A tryptophan in a loop of the target, Ankyrin, marks one side of a site built largely from strands and rich in charged side chains. The binder is a 67-residue helical minibinder with an acidic tail ending in two phenylalanines. All structures and binding outcomes here are computed predictions, with no measured affinities behind them.

Target sequence: MIEIGHRAAALQGRTPGSPPSGTPPFHGAFEAHLTVRDEAPADPDARDRVAAGLELHAAARGLKWVHILLERGSTPSQPMLTLHGSGSAGQMRERAAAEAAELRAAGFEVVRTKIETTPWADGVPVTDAAAAALGPAYYFEHHIKLLLDRTTPGAPSALTGLADLAGPHAAHLSRNARRVRADGREERFVTQRCRAVGRDTAERRLAALLDALRAAEHDIASVEREFVVHDSDGTLDDGWIDETAAYGAGAAT

Starting binder sequence: MTEEEIKEAYKEFLKIKDKGYERKGYPPEEYNTPRYLKIRFEDFLEELKNGKTYDDLSDFDSDDDFF

A model of the two together, with the target as the first chain:
Amino acid sequence: MIEIGHRAAALQGRTPGSPPSGTPPFHGAFEAHLTVRDEAPADPDARDRVAAGLELHAAARGLKWVHILLERGSTPSQPMLTLHGSGSAGQMRERAAAEAAELRAAGFEVVRTKIETTPWADGVPVTDAAAAALGPAYYFEHHIKLLLDRTTPGAPSALTGLADLAGPHAAHLSRNARRVRADGREERFVTQRCRAVGRDTAERRLAALLDALRAAEHDIASVEREFVVHDSDGTLDDGWIDETAAYGAGAAT
Amino acid sequence: MTEEEIKEAYKEFLKIKDKGYERKGYPPEEYNTPRYLKIRFEDFLEELKNGKTYDDLSDFDSDDDFF
Repeated sequence: MIEIGHRAAALQGRTPGSPPSGTPPFHGAFEAHLTVRDEAPADPDARDRVAAGLELHAAARGLKWVHILLERGSTPSQPMLTLHGSGSAGQMRERAAAEAAELRAAGFEVVRTKIETTPWADGVPVTDAAAAALGPAYYFEHHIKLLLDRTTPGAPSALTGLADLAGPHAAHLSRNARRVRADGREERFVTQRCRAVGRDTAERRLAALLDALRAAEHDIASVEREFVVHDSDGTLDDGWIDETAAYGAGAAT
Repeated sequence: MTEEEIKEAYKEFLKIKDKGYERKGYPPEEYNTPRYLKIRFEDFLEELKNGKTYDDLSDFDSDDDFF
């Protein structure tokens, strides 16, 4: 997309809409998720075939896949092929594009490519000033896995309470549809986004969310910290995380 | 499983986790808290009880649920 703010890029000696040459933006280990369309409202058997087909495709390619269900939003069902790679972000984008082409040749509709690295990878902004210079297309994402005890279903308000707790922290709920625990406990993710801030601020925001979860006596099984370096269509998550309600796009204007 | 089998499984689990963190470039201390390791090791043991071998689990390096 052509940006109206190209004057700032020109003052920095770069042409608008062009990536900087001679300065690789990110290096390290990467993970990519290729989301395929799962929604065929007129035919529930087509939805089952998409998931079964993706499993066969992933096995044939020697890749893993996940099926994420967002607790709310316009596109709650998000089956994803997962890739790993190392090198530059550009090299990882090329690998992701090649796998997306394989998916399309196999008959899948690829609707999103998302590429992530660790917050400690080269180029990831530590300060808010560095994040502001990088721009709003890049963001931190935290996944907090909770274990929930669901032996007596009579408290659906437990998920509503958890969602209400997460909202002030720019976070919301999801789950892996493929994950079944042998011990009968259920897993939910609380996923937090920290956009237009550096790693120091993202860590403070994560700490605050973790404190809130602990005060509410939730059983935290794991915490994953990621930095998203490419997201081809964030609108798939429309209606899921309300980033403006927590830290406010108005605060940034 | 015997105590000895569980001890051997834990050693293999840690080797697999360390290789996964090295591949991803994560600082090991950030992802090896006692709580996380306990939860993941319980999952690893369940896979072994379900008939998986250590070779089958060579990519059990991190939680592949994340996105």

In the starting model, binder Y26, P27 and E30 gather around that tryptophan, target W120. On binder helix 2, I39 rests on target L147, R35 pairs with target D219, and D43 pairs with target R179 and R181. The tail's F66 and F67 lie against a patch that includes target H143 and F189. Each mutant is built from and compared with the reference, the best design so far.

Y36Q+L37I+F60Y improves predicted affinity over the starting design and becomes the reference. On helix 2, Y36 lies against target S222, whereas Q36 meets target I220 and A221. Neither position 37 nor 60 holds a steady contact before or after. Elsewhere, binder K24 gains target T118, binder Y26 trades packing against target E224 for W120, and binder F67 leaves target F189. The slimmer glutamine may seat the helix better, although its effect is not isolated.

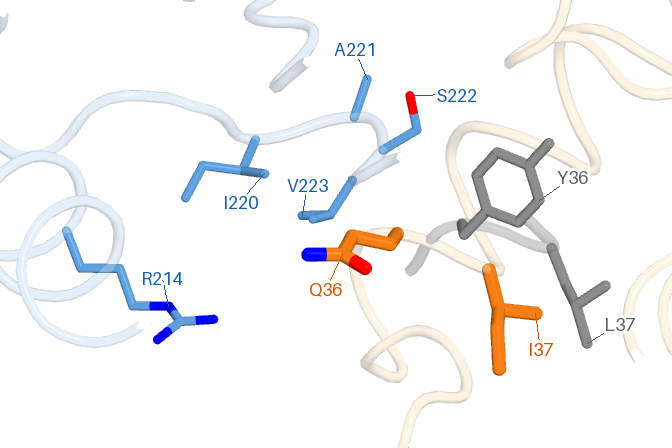
Y36Q and L37I near target I220, A221 and S222, with old side chains gray, new ones orange and target residues blue. Only one of the repeated predictions is pictured each time, with dashes for its possible hydrogen bonds; the text goes by what most predictions agree on, which may be fewer bonds.

For binding to the target, I39T+F66Y+F67W is predicted to be strongly detrimental. In the reference, binder I39 covers target L147 and A221, F66 meets target H143 and F189, and F67 nestles among target I68, M80 and W240. The mutant cannot be placed reliably. A more polar residue at 39 and bulkier rings in the tail could each disturb this packing.

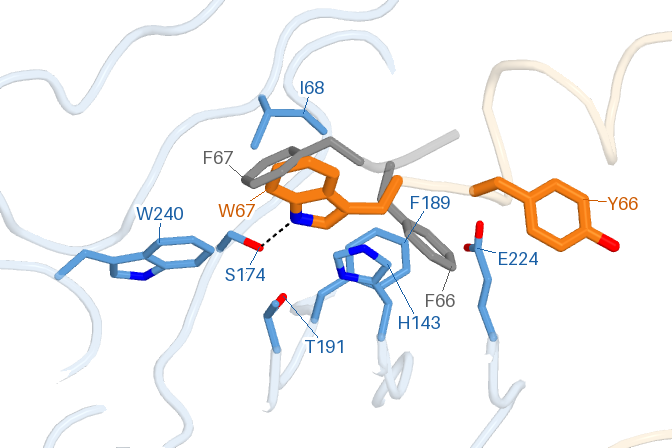
F66Y and F67W beside target I68, H143, F189 and W240.

For K24E+G25S+F66W, predicted binding is far lower, and no dependable pose emerges. Binder K24, on helix 1, forms a salt bridge with target E224, so glutamate would turn attraction into repulsion. Losing the flexible G25 near target W120, or enlarging F66 against target F189, may also contribute.

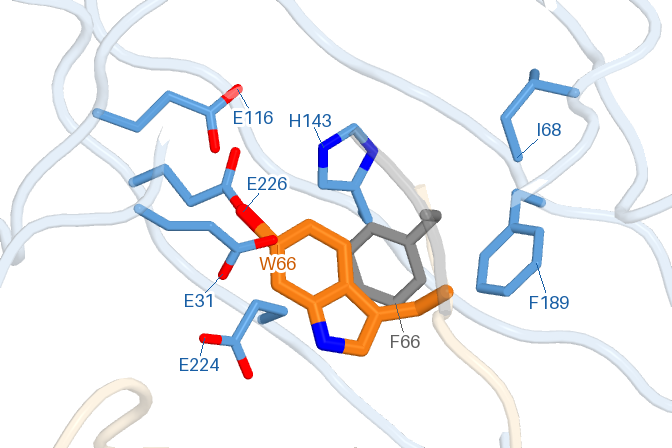
F66W with target H143, F189 and E224.

With Q36Y+I37L+S58A+D63F, modelled affinity diminishes sharply versus the reference. Two changes restore starting residues, removing the glutamine that meets target I220 and A221, while S58 on helix 3 has no steady contact. D63F removes an acid near target E224 but puts a hydrophobic ring in its place. The binder's position becomes uncertain, and the contacts do not single out a cause.

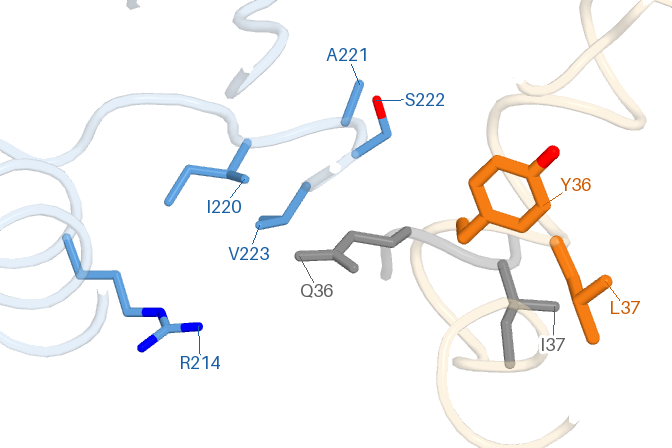
Q36Y and I37L near target I220, A221 and S222.

G25A+Q36N+R40Y is computed to be highly detrimental to binding and leaves no reliable pose. Binder G25 only grazes target W120, and binder R40 only grazes target A221. Asparagine keeps the amide of Q36 but is one carbon shorter, so it may fall short of target I220 and A221. A stiffer loop at 25 or a ring at 40 could equally be responsible.

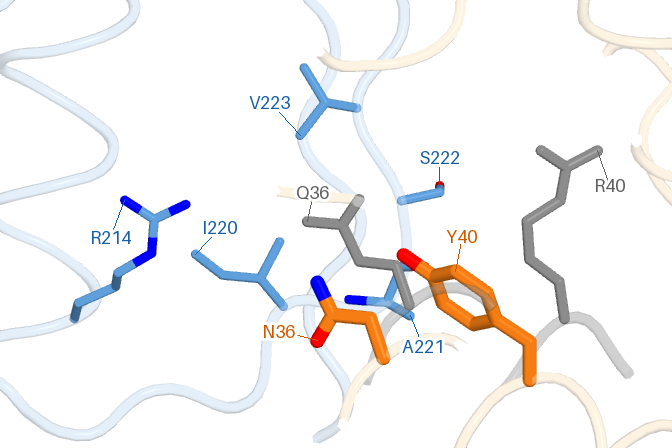
Q36N and R40Y alongside target I220, A221 and V223.

For D64S, predicted binding is higher, and the change is carried forward. In the binder's tail, D64 sits close to the like charge of target E31, whereas S64 makes no steady contact. Relief of that repulsion is the likely benefit, since no contact is gained. Binder Y26 even loses a hydrogen bond to the backbone of target R225, and binder F66 leaves target E224.

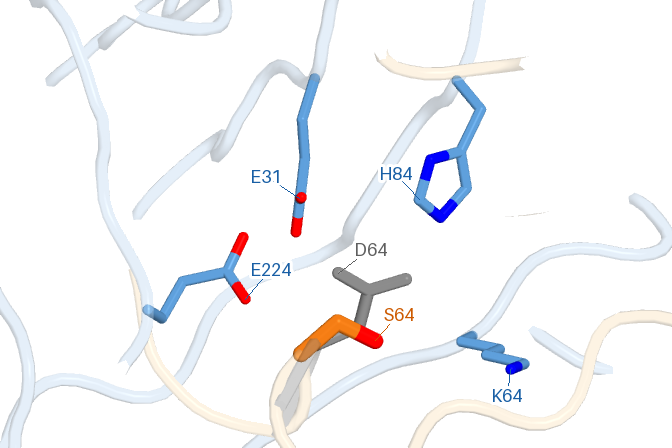
D64S with target E31, K64 and H84.

Predicted affinity falls far below the reference with R23Q+Q36K+D59P+F67M, and the model finds no settled arrangement. Binder R23 and D59 have little or no target contact, but Q36 lies against target I220 and A221, and F67 against target H33, I68, M80 and W240. A charge at 36 or a missing ring at 67 may spoil these fits, and proline may constrain the tail.

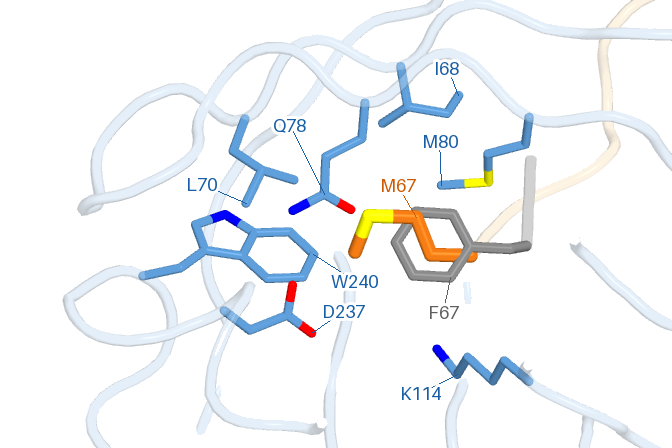
F67M among target I68, M80 and W240.

For binding to the target, F66Y is predicted to be neutral, so the reference keeps F66. Tyrosine preserves the packing against target I68, H143 and F189 but not S174, and binder F67 loses its backbone hydrogen bond to target H143. The patch appears to accept an added hydroxyl without rewarding it.

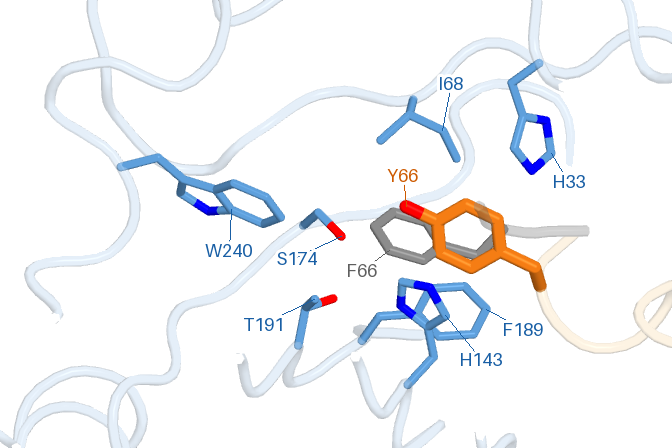
F66Y with target I68, H143, S174 and F189.

For Y26A+D65K+F66L, computed binding is much lower, with no trustworthy placement. Alanine removes the loop ring that rests on target T118 and W120, and leucine removes the tail ring beside target H143 and F189. D65K reverses a charge that only brushes target V66 and N176. Losing aromatic packing in separate parts of the site is a plausible cause.

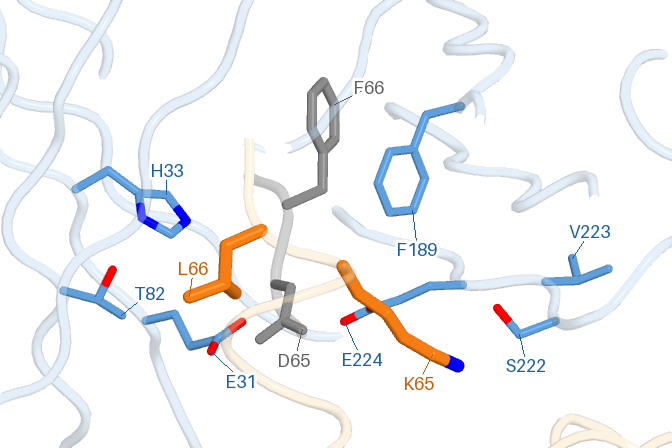
D65K and F66L near target E31, H33, F189 and E224.

Y31L+Q36T+D63E+F66Y greatly diminishes expected affinity and leaves the pose unresolved. In the reference, binder loop residue Y31 lies against target W120 and R225, Q36 meets target I220 and A221, and D63 has no steady partner. Because F66Y alone is tolerated, suspicion falls on the other changes, particularly the lost ring at 31 and the short, branched threonine at 36.

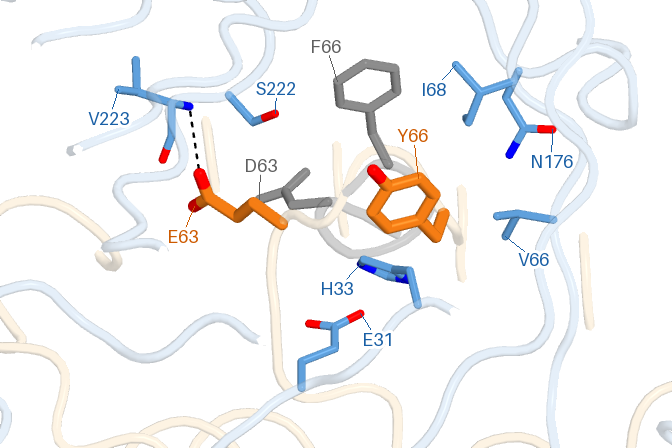
D63E and F66Y near target H33, V66, I68 and N176.

F66Q is detrimental to predicted binding. Glutamine still reaches target H143 and F189 but loses target I68 and S174. Tyrosine also gives up S174 at no evident cost, so the penalty probably reflects the missing I68 contact or the exchange of an aromatic face for a polar amide.

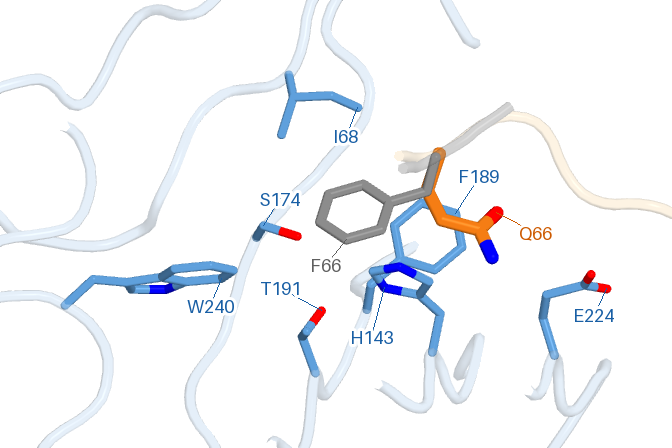
F66Q with target I68, H143, S174 and F189.

For R35I+E46K+S62T+D63S, modelled binding is far lower. Helix 2 loses both the R35 salt bridge to target D219 and the packing of E46 against target A182, while the tail's T62 and S63 merely skim target K145. The binder shifts, parting its K24 from target T118 and its Q36 from target I220. The charged residues of helix 2 may therefore help position the whole binder, though neither change is tested alone.

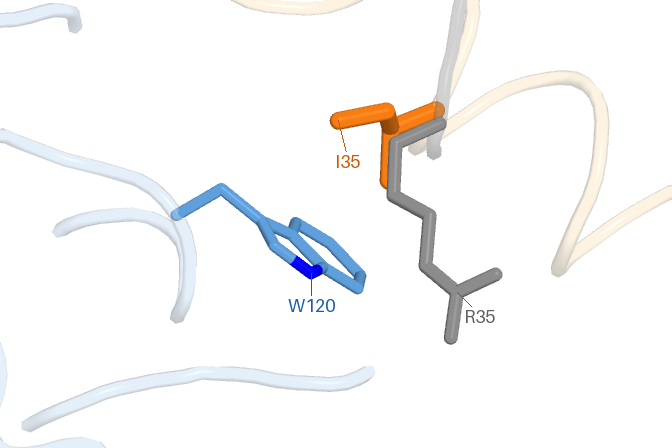
R35I with target W120, the old binder laid onto the new pose.

Predicted affinity drops steeply versus the reference with K24A+Y31F+I39S+F67Y, and no credible pose remains. Alanine cannot keep the K24 salt bridge to target E224, and serine offers little hydrophobic surface to target L147 and A221. The other changes remove a hydroxyl near target W120 and add one near target M80 and W240. Any of these could contribute.

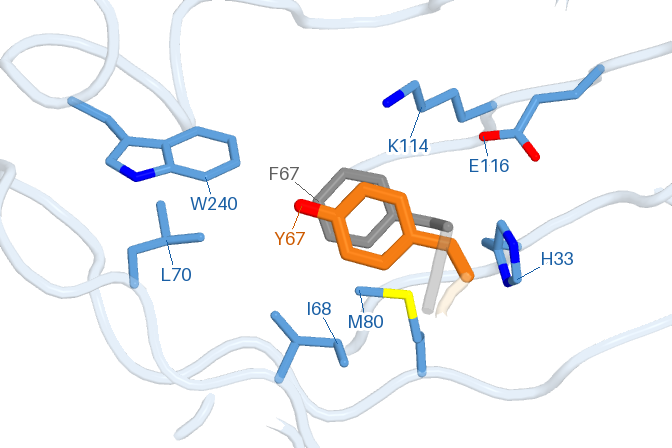
F67Y among target H33, I68, M80 and W240.

For binding to the target, E22K+E30K+R40Q+D61N is predicted to be beneficial, and this mutant becomes the reference. Binder E30 has no steady contact in the preceding reference, whereas K30 lies along target W120, forms a salt bridge with target E203 and makes a backbone hydrogen bond with target R225, despite their like charges. Lysine plausibly suits this spot because its hydrocarbon stem can cover a ring while its tip reaches an acid.

In the same mutant, binder Q40 hydrogen-bonds to the backbone of target A221, and N61 replaces an acid near target E224 with an amide bonded to target H84. Position 22 remains without a partner. The pose shifts, bringing binder R23 onto target A29 and binder Y26 onto target R225, while the terminal phenylalanines lose contacts with target H143 and M80. The gain cannot be assigned to one change.

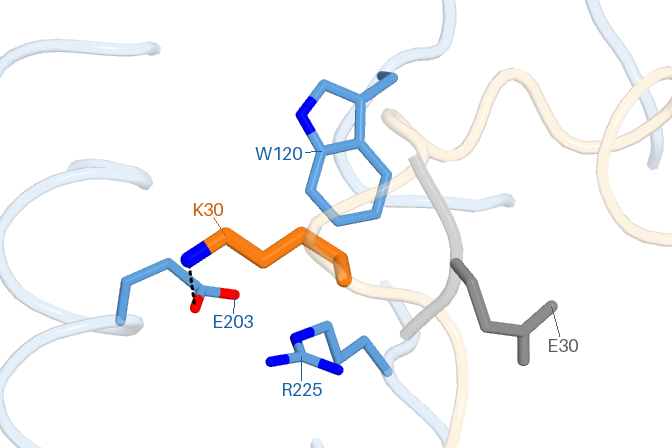
E30K with target W120, E203 and R225, the old binder laid onto the new pose.

For G20Y, predicted binding is steady, and the change is not kept. G20 on helix 1 has no lasting contact, whereas tyrosine hydrogen-bonds to target E224. Binder D59 also gains a salt bridge with target K64, and binder F66 meets target H143 and E224. The contacts do not explain why these additions bring no clear advantage.

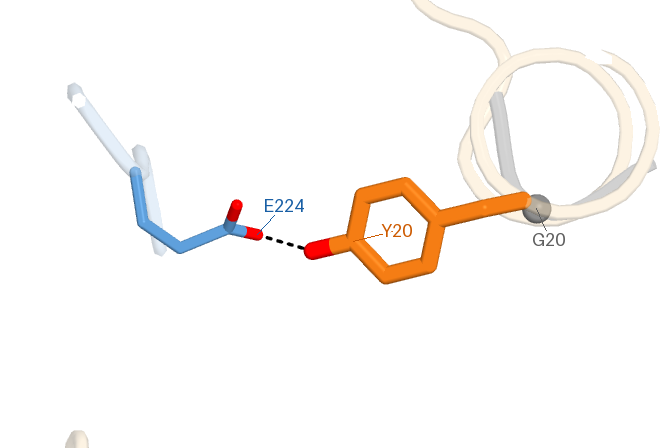
G20Y beside target E224.

K19E retains the predicted affinity of the reference and is not adopted. Neither side chain at this helix 1 position engages the target, which probably explains why the charge reversal is tolerated. Farther away, binder F67 gains a backbone hydrogen bond to target K114.

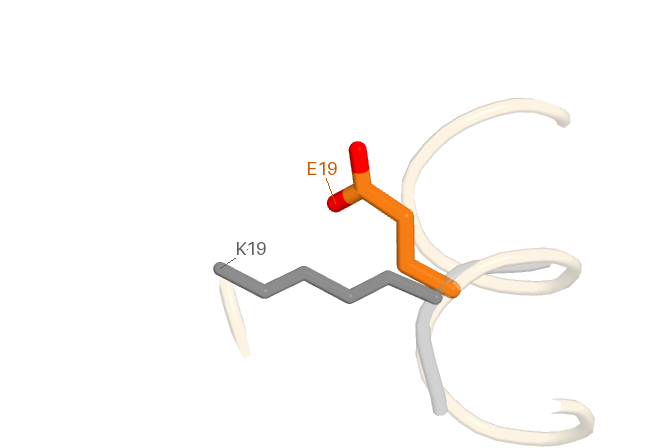
K19E, with no target residue close enough to be drawn.

The best design overall is E22K+E30K+Y36Q+L37I+R40Q+F60Y+D61N+D64S. It is predicted to bind far better than the starting design, and its interface is modelled with confidence.

Final binder sequence: MTEEEIKEAYKEFLKIKDKGYKRKGYPPEKYNTPRQIKIQFEDFLEELKNGKTYDDLSDYNSDSDFF

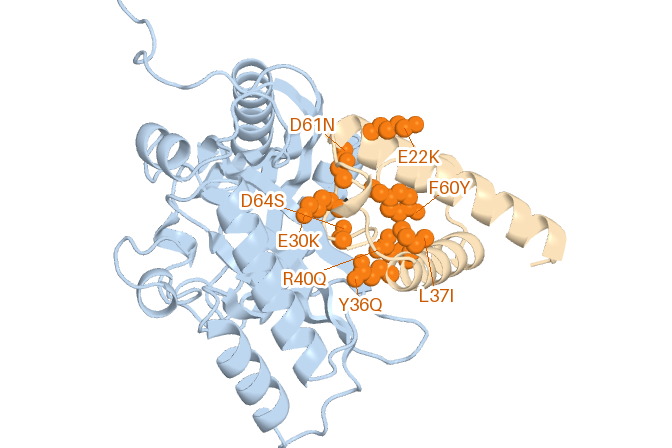
The whole final complex, with the target pale blue, the binder pale orange and side chains that differ from the start as orange spheres.

The predictions favor a binder that surrounds target W120 with an aromatic ring at 26, proline at 27 and a lysine at 30 that reaches target E203, supported by a lysine at 24 paired with target E224. Along helix 2, they favor arginine at 35 for target D219, glutamines at 36 and 40 for the stretch around target A221, a hydrophobic side chain at 39 for target L147, and an acid at 43 for target R179 and R181. These preferences rest on modelled contacts and combined changes, not on single substitutions.

In the tail, the predictions favor neutral polar residues at 61 and 64, where acids would lie near target E224 and E31. Phenylalanine or tyrosine at 66 fares better than glutamine, and F67 is best left alone on present evidence, although neither terminal ring is among the steady contacts of the final model. The designs to avoid are those that place acids against the target's acids, or that combine changes stripping away the rings near target W120, the hydrophobic residue at binder position 39, or the salt bridges from binder positions 24 and 35.